Side-chain swaps in a minibinder against siroheme synthase

A tyrosine projects from a helix of siroheme synthase from Methanomicrobia, offering a partner both an aromatic ring and a hydroxyl. That helix and the nearby loops form the site for a helical minibinder of 70 residues. All structures and binding effects described here are computed predictions, with no measurements behind them.

Target, possibly a single domain of the enzyme: MKLYGIGVGPGDPELLTLKAYKILKGVDMIIAPRSSEAKRSRALHTVEKVIKERDCIVVEPVFPMTKDRDTLKLYWNKAREEVLAKGNGCGTAAFITLGDPSMYSTFYRFLEVFNDLVEEVEVIPGVTSFSACTSTAQIPLVEGTEIVSIIPDVKAKNAMRVIESSDSLIFLKPKDLDIIEDMLGNEKAILCVKVGFEDQELISGKVSEIEEPTHYLSTLIVKKGMGTEPQDYLNFGTKSLEVKRRIL

Starting binder: SNLDEGLSDETKAKFEERLALERQLARLLEKHPEMYDDEAMNKKWMEFLNEDLTISEKIAVLQEMIALFQ

Folding the sequences together gives this model.
């Protein structure tokens, strides 16, 4: 079987790459991972109009968000059985993921679990959530010699050192905002919620003013040393947005 | 390899309990699709998706999510 690892971007189907679009119209099977049997794949929602007019098998295996090795083993074995049962006779499959396959995706875990069934692999990049966030906010992420760091967990061993030495910070699925506030409370930030979806929300203000997001599809971008003047945020405060925007 | 290989009966039972609760929650969400956008439900999803939770803690969160439909 040939396996494609496809980044489908942040949610908006118009942010699919042309290559991803072409492959999705031709593959025999779509593999759309989800975090629970009670959730639908957001990546599948992004591509549903591309695939609904064609014959393809869709599988939504559960890849749970846990460090518990016993739970992971049980769910991985269940996912393997589900893919094998539905994938009989398929020559090509696409594993789809929100954003990009290289950015904290389950794709490489799937590839490891299914290595014996895969004869050829091709990986297709996608628009990341933070690229969509800065584009929606109409601000540069970094300029000149500025350094940006991506922080998936503020409690990680080296996170404090990296936060102190970076000019811009990207917090994926931000939690523990009290820790972030202790270090960055007076810095300017933009919280993007569900960027790329119809109900997306963009919130800008000081880190100390931003409430913990109630949705896991969230990206917090912090820019150190930005002033409070409008020109410090190029084109920020655009009032004719398709996006719900709240300046704190 | 086998789902059961190297796992205690207690671990297998907790896995089955978790799976049953996830399926129950899925059925409730199908009947009440407005709950996908409910703020309390979304906060519970953030708790559930915390990678540091034990299987017993995950089960407790699922029970709380099901209770939101009362």
């Amino acid at each position: 079987m040939k396996l494609y690892g496809i980044g489908v971007g942040p949610g908006d189907p118009e942010l699919l790459t042309l290559k991803a679009y072409k492959i999705l119209k031709g593959v025999d099977m779509i593999i759309a991972p989800r975090s629970s049997e009670a959730k639908r794949s957001r990546a599948l929602h992004t591509v549903e109009k591309v695939i609904k007019e064609r014959d393809c098998i869709v599988v939504e295996p559960v890849f749970p968000m846990t460090k518990d090795r016993d739970t992971l083993k049980l769910y991985w074995n269940k996912a393997r059985e589900e893919v094998l049962a539905k994938g009989n006779g398929c020559g090509t499959a696409a594993f789809i993921t929100l954003g990009d396959p290289s950015m904290y995706s389950t794709f490489y875990r799937f590839l490891e679990v299914f290595n014996d069934l895969v004869e050829e692999v091709e990986v297709i990049p996608g628009v990341t959530s933070f690229s969509a966030c800065t584009s929606t906010a109409q601000i540069p992420l970094v300029e000149g010699t500025e350094i940006v760091s991506i922080i998936p967990d503020v409690k990680a061993k080296n996170a404090m050192r990296v936060i102190e030495s970076s000019d811009s910070l990207i917090f994926l699925k931000p939690k523990d905002l009290d820790i972030i506030e202790d270090m960055l409370g007076n810095e300017k930030a933009i919280l993007c919620v569900k960027v790329g979806f119809e109900d997306q929300e963009l919130i800008s203000g000081k880190v100390s003013e931003i409430e913990e997001p109630t949705h896991y599809l969230s990206t917090l971008i912090v820019k150190k040393g930005m002033g409070t003047e409008p020109q410090d945020y190029l084109n920020f405060g655009t009032k004719s947005l398709e996006v719900k925007r709240r300046i704190l | 390899s086998n789902l059961d290989e190297g796992l205690s009966d207690e671990t297998k039972a907790k896995f089955e309990e978790r799976l049953a609760l996830e399926r129950q929650l899925a059925r409730l969400l199908e009947k009440h699709p407005e709950m996908y956008d409910d703020e309390a439900m979304n906060k519970k999803w953030m708790e559930f998706l915390n990678e540091d939770l034990t299987i017993s803690e995950k089960i407790a969160v699922l029970q709380e999510m099901i209770a939101l439909f009362q």

The tyrosine is target Y75, approached by F15, R18 and E22 of binder helix 1. That helix continues past the target's S36–K39 loop, while binder helix 3 lies against target P213–Y216 and the loop after it follows target M65–K67. Every swap is in the binder, and each mutant is compared with the reference, the best design up to that point.

1. W45M and L49Y change helix 3, where W45 rests against target S36, A38 and K39, and L49 against target M65 and Y216. The mutant ranks far worse, and the starting design remains the reference. No reliable placement on the target emerges, so there are no new contacts to read. Losing the broad indole or crowding in a tyrosine could each be responsible.

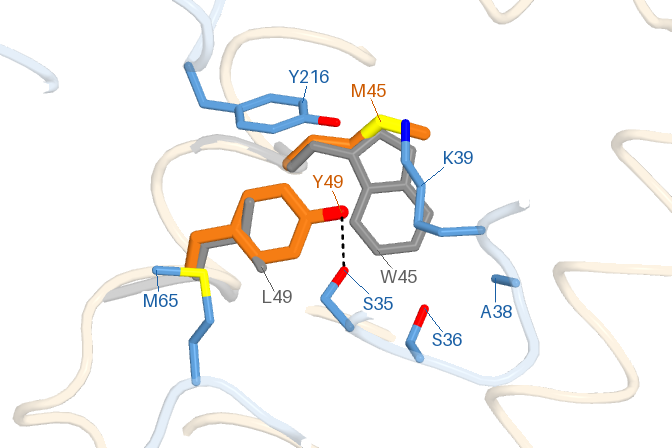
W45M and L49Y, with old side chains in gray, new ones in orange, and target S35, S36, A38, K39, M65 and Y216 in blue. Each close-up shows one of several predicted models, with close polar atoms joined by dashes; some don't hold up in repeat predictions, and the text doesn't count them.

2. N42D puts a charge on a helix 3 residue that only grazes target T214 and H215. The swap is predicted to be tolerated, without a gain, and is not kept. The aspartate sits more closely against target H215, but a side chain of similar size at the margin probably changes too little to matter.

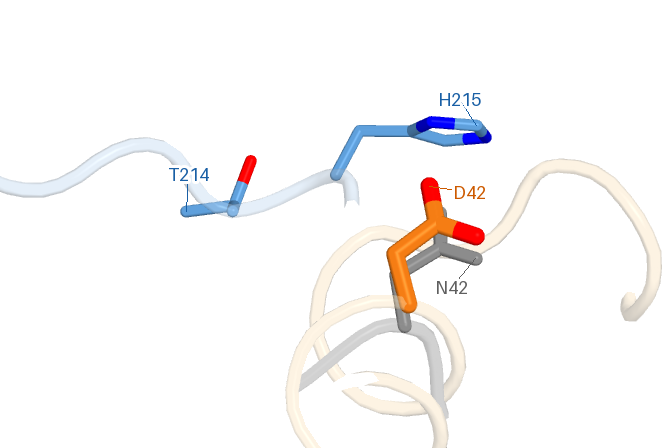
N42D beside target T214 and H215.

3. L25W enlarges a helix 1 leucine that lies on target A38. The predicted effect is strongly negative, and leucine stays. The tryptophan reaches target A38 and K39, but binder W45 loses target A38 and binder K43 loses target T214. The ring may compete with W45 for room over this loop, disturbing how helix 3 sits.

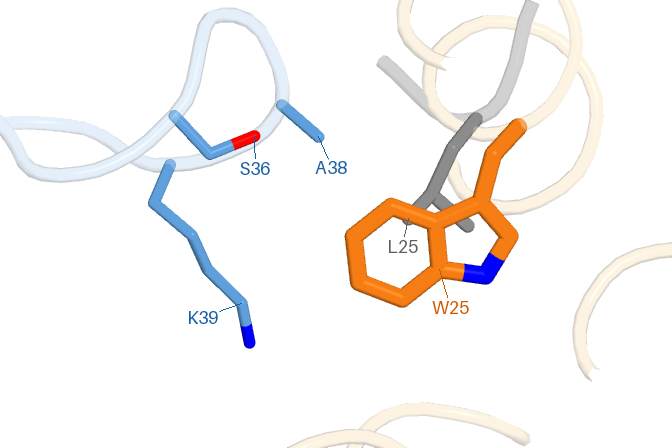
L25W with target S36, A38 and K39.

4. I55R replaces a helix 4 isoleucine that just brushes target D68 and T71. This mutant ranks worse and is dropped. Although an aspartate was nearby, the arginine finds no lasting partner on the target, and the binder docks differently. The isoleucine may support the binder's own packing, a job that a charged side chain does poorly.

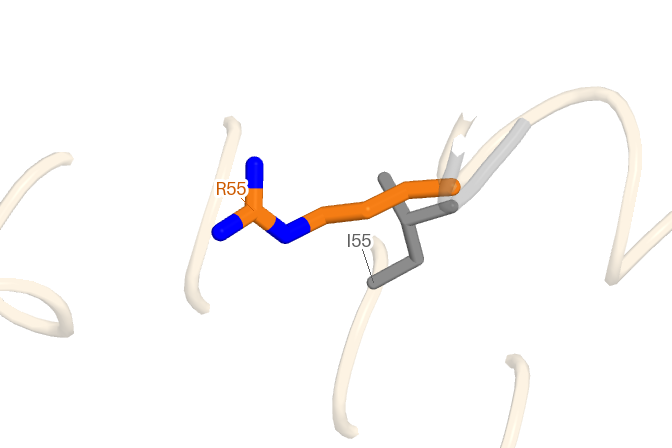
I55R, with the old binder superimposed on the new pose and no target residue near enough to draw.

5. E51R reverses the charge of a loop residue that runs along target M65, T66 and K67, its backbone hydrogen-bonded to that of K67. The swap is predicted to impair binding, so glutamate stays. Arginine retains these contacts and even adds a hydrogen bond to the backbone of target T66. Placing a positive charge beside target K67 plausibly costs more than that bond returns.

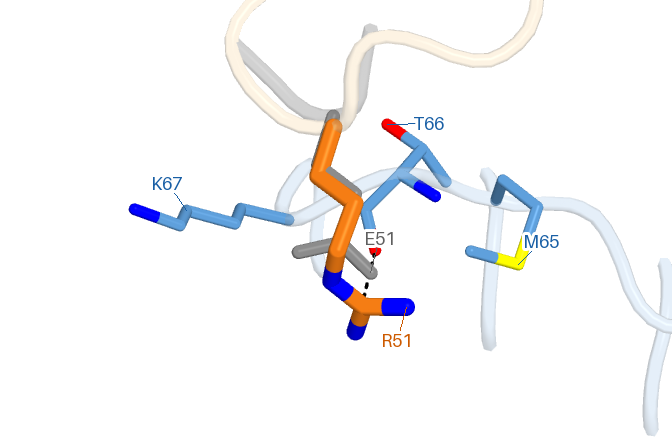
E51R alongside target M65, T66 and K67.

6. L29W and L49M alter a helix 1 leucine touching target A38 and a helix 3 leucine touching target M65 and Y216. The pair ranks better and becomes the reference. W29 covers target A38 and K39, while M49 adds target S35. Binder Y36 also meets target K39, and binder L19 trades target E37 for Y75. An indole against the lysine's aliphatic stem is an attractive explanation, though this mutant alone cannot separate the swaps.

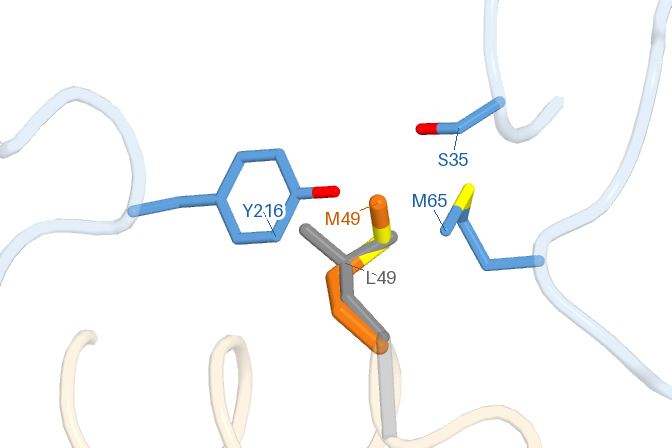
L49M among target S35, M65 and Y216.

7. M46F and E51T come together. In the reference, M46 of helix 3 touches target T214 and H215, and E51 lies along target T66 and K67. The predicted effect is neutral, and neither is kept. F46 contacts target K173, K175, H215 and Y216, while T51 preserves the backbone bond and also touches target M65. Both swaps may be harmless, or a gain at one may cancel a loss at the other.

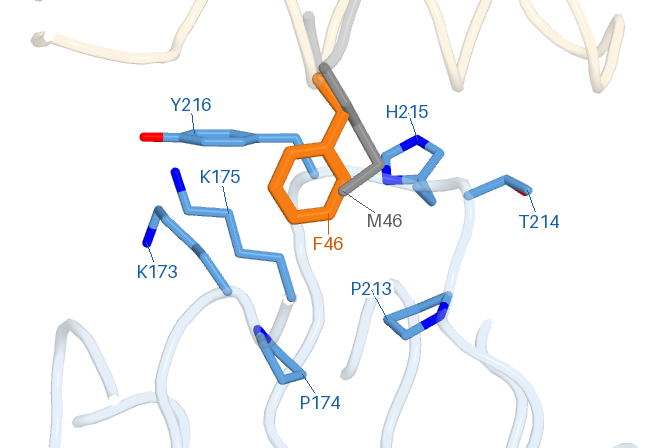
M46F with target K173–K175 and P213–Y216.

8. D4A removes a charge from the N-terminal loop, where the aspartate has no consistent contact with the target. It is predicted to improve binding and joins the reference. The alanine settles against target L74 and N77, and neighbouring binder L3 gains contact with target W76 and a hydrogen bond from its backbone to target N77. A small nonpolar group probably lets this loop lie against the helix without the cost of stripping water from a carboxylate.

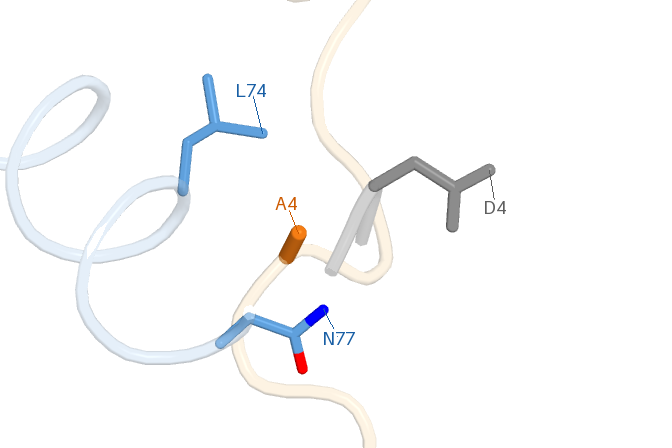
D4A near target L74 and N77, with the old binder superimposed on the new pose.

9. L19W and E51I change a helix 1 leucine that touches target E37, Y75 and K78, and the glutamate along target M65–K67. Together they are predicted to be damaging, and the reference stands. W19 keeps target E37 and K78 but loses Y75, whereas I51 reproduces the glutamate's contacts. The tryptophan may fit poorly, or the negative charge may be missed near target K67.

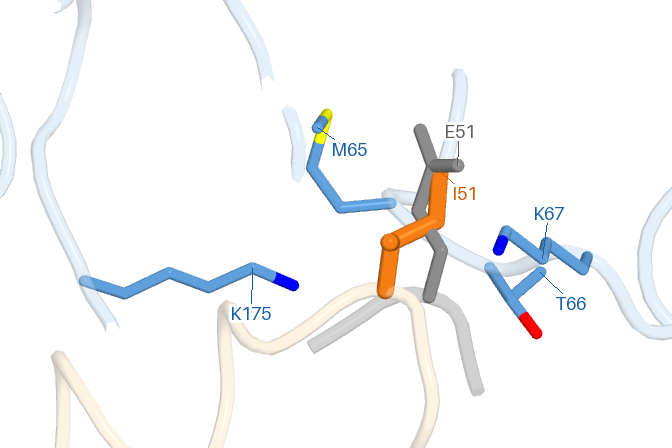
E51I with target M65, T66, K67 and K175.

10. M49L restores the original leucine where methionine touches target S35, M65 and Y216. The mutant ranks about the same, so M49 is retained. Leucine gives up target S35, and binder W45 picks up target Y216. Either aliphatic residue appears adequate here, which suggests that L29W supplied most of the gain in mutant 6.

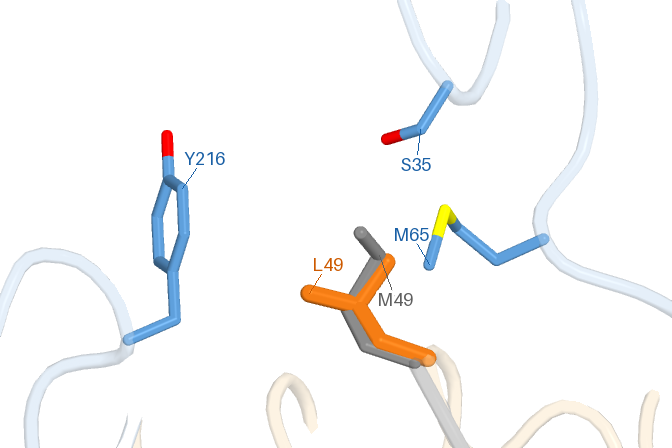
M49L beside target S35, M65 and Y216.

11. R18L and M49L combine that reversion with a swap in helix 1, where R18 both leans on target Y75 and hydrogen-bonds to it. Predicted binding is essentially unchanged, and the reference stays. L18 still touches the tyrosine without the hydrogen bond, and L49 again contacts target M65 and Y216. Nonpolar contact may be enough at position 18.

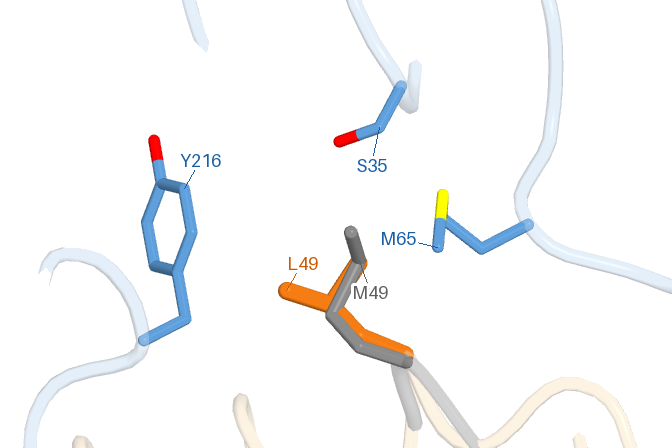
The M49L swap of this pair, with target S35, M65 and Y216.

12. R18L now comes alone, replacing the arginine on target Y75 while M49 stays in place. It ranks level with the reference and is not adopted. Leucine keeps contact with the tyrosine, although some contacts elsewhere lapse, including the bond from binder E22 to the backbone of target E37. The arginine's hydrogen bond looks dispensable, perhaps because E22 also bonds to target Y75.

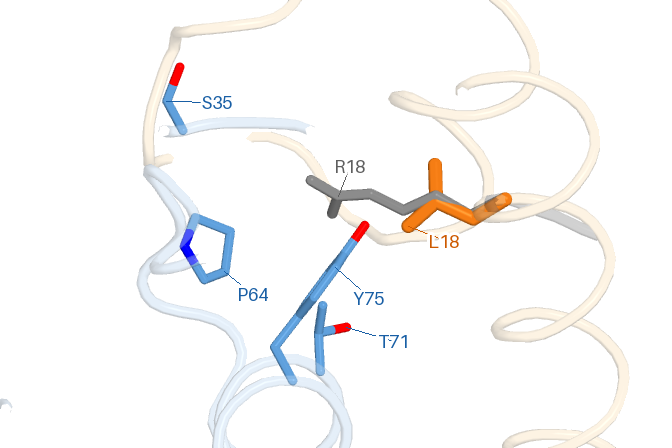
R18L with target S35, P64, T71 and Y75.

13. F15H puts a smaller, more polar ring in helix 1, where phenylalanine covers target L74 and Y75. The predicted effect is negative, and F15 stays. Histidine touches target T71 and L74 but leaves Y75, and binder L3 and A4 lose part of their hold on the same helix. This patch seems to prefer a fully hydrophobic ring.

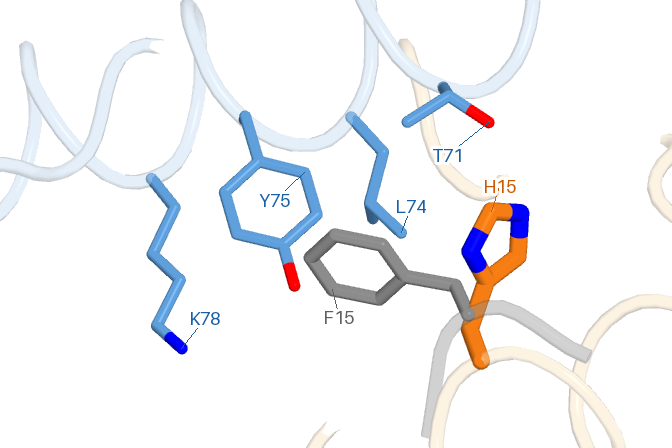
F15H facing target T71, L74, Y75 and K78.

14. F15Y and E51L add a hydroxyl to the ring on target L74 and Y75 and remove the charge beside target M65–K67. The mutant ranks worse and is set aside. Both new residues keep their predecessors' contacts, but binder L19 loses target Y75 and K78. The hydroxyl may disturb neighbouring packing, though its effect cannot be separated from the loss of the glutamate.

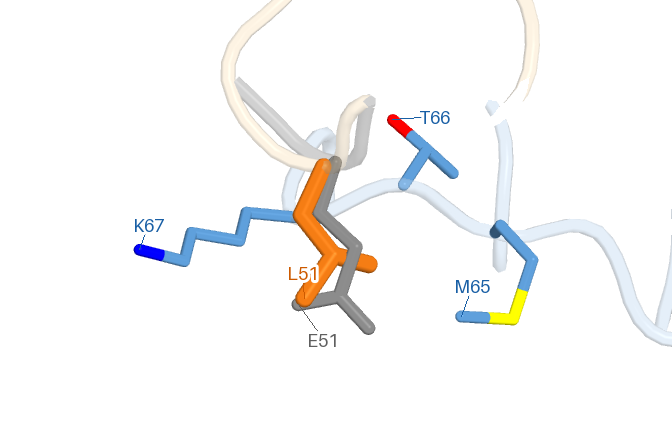
E51L along target M65, T66 and K67.

15. A26G trims a helix 1 alanine resting on target A38, and K58H replaces a helix 4 lysine hydrogen-bonded to the backbone of target M65. The combination is predicted to be advantageous, and both enter the reference. G26 only skims target A38, H58 preserves the hydrogen bond, and binder L3 gains target R80, while binder W45 loses target A38. These contacts do not clearly explain the gain, and neither swap can claim it alone.

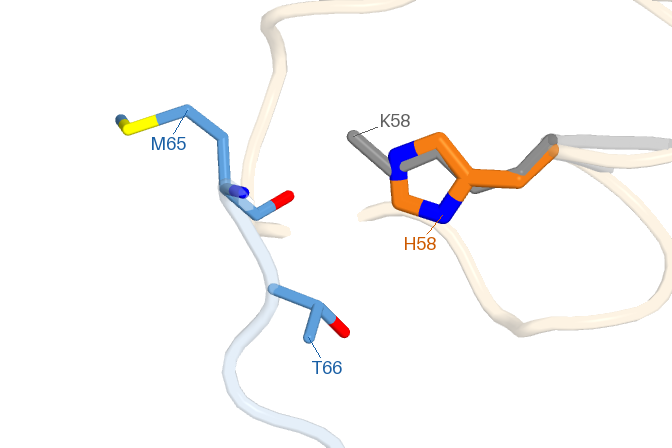
K58H next to target M65 and T66.

16. L3K and M46V change the N-terminal leucine lying on target W76, N77 and R80, and the methionine on target T214 and H215. They are predicted to impair binding and are not carried forward. K3 makes no stable contact, binder A4 comes away from target L74 and N77, and V46 touches target Y216 instead of its predecessor's partners. Lysine near target R80 may release the N-terminal loop, but the shorter valine could also contribute.

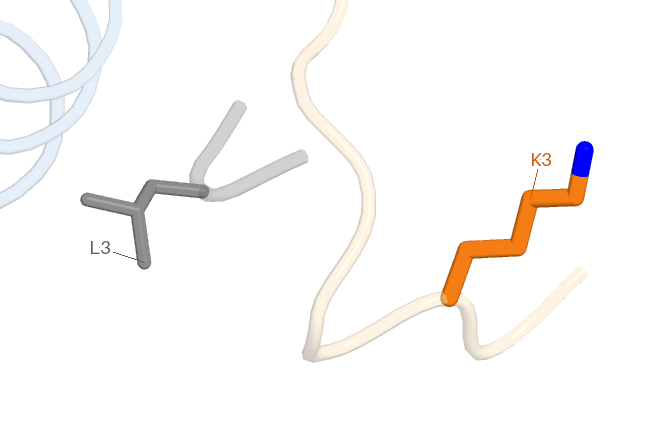
L3K, with the old binder overlaid on the new pose and no target residue close enough to show.

17. R18E and E51V reverse the charge on the residue bonded to target Y75 and put a branched hydrophobe beside target M65–K67. This mutant ranks worse, leaving the reference unchanged. E18 still bonds to the tyrosine and V51 keeps the loop contacts, but binder H58 loses its bond to target M65, and binder T11 leaves target D70. Repulsion between binder E18 and E22 is one possible cause, and a poorer fit around position 51 is another.

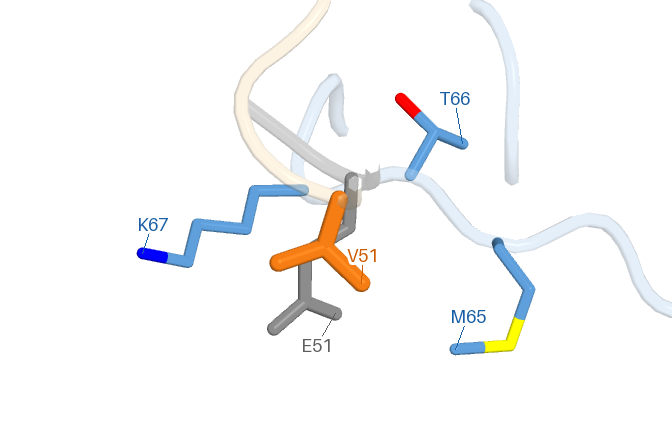
E51V beside target M65, T66 and K67.

The best design overall is mutant 15, carrying D4A, A26G, L29W, L49M and K58H. It ranks far better than the start, and its interface is predicted with confidence.

Final binder: SNLAEGLSDETKAKFEERLALERQLGRLWEKHPEMYDDEAMNKKWMEFMNEDLTISEHIAVLQEMIALFQ

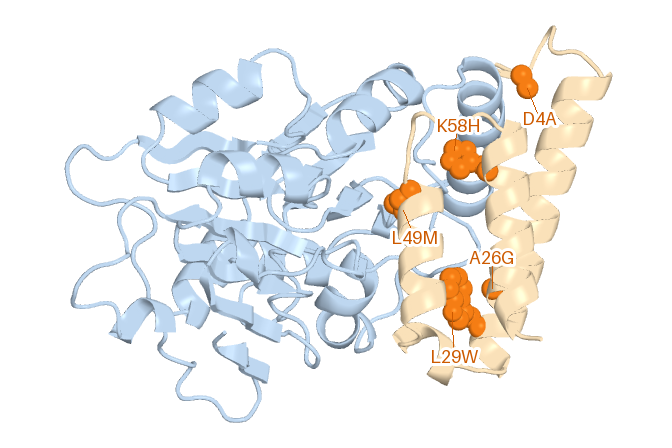
The whole final complex, with the target in pale blue, the binder in pale orange and side chains that differ from the start as orange spheres.

Along the target's Y75 helix, the predictions favor nonpolar binder side chains: phenylalanine at 15, alanine at 4 and, on evidence from paired swaps, leucines at 3 and 19. Binder E22 supplies hydrogen bonds to target S36 and Y75, though it is never varied, and position 18 accepts arginine or leucine. Over target A38 and K39, the placement of bulk matters. Tryptophan is favored at binder position 29 and probably worth keeping at 45, but strongly disfavored at 25. Glycine at 26 and histidine at 58 are favored as a pair.

Against target M65 and Y216, binder position 49 can be methionine or leucine. Position 51 pairs its backbone with target K67 whichever side chain is tried, yet glutamate remains the safest choice: arginine ranks worse, as does every pair containing isoleucine, leucine or valine there, while threonine is tolerated alongside M46F. The predictions also argue against histidine at 15, arginine at 55, and the combination of W45M with L49Y.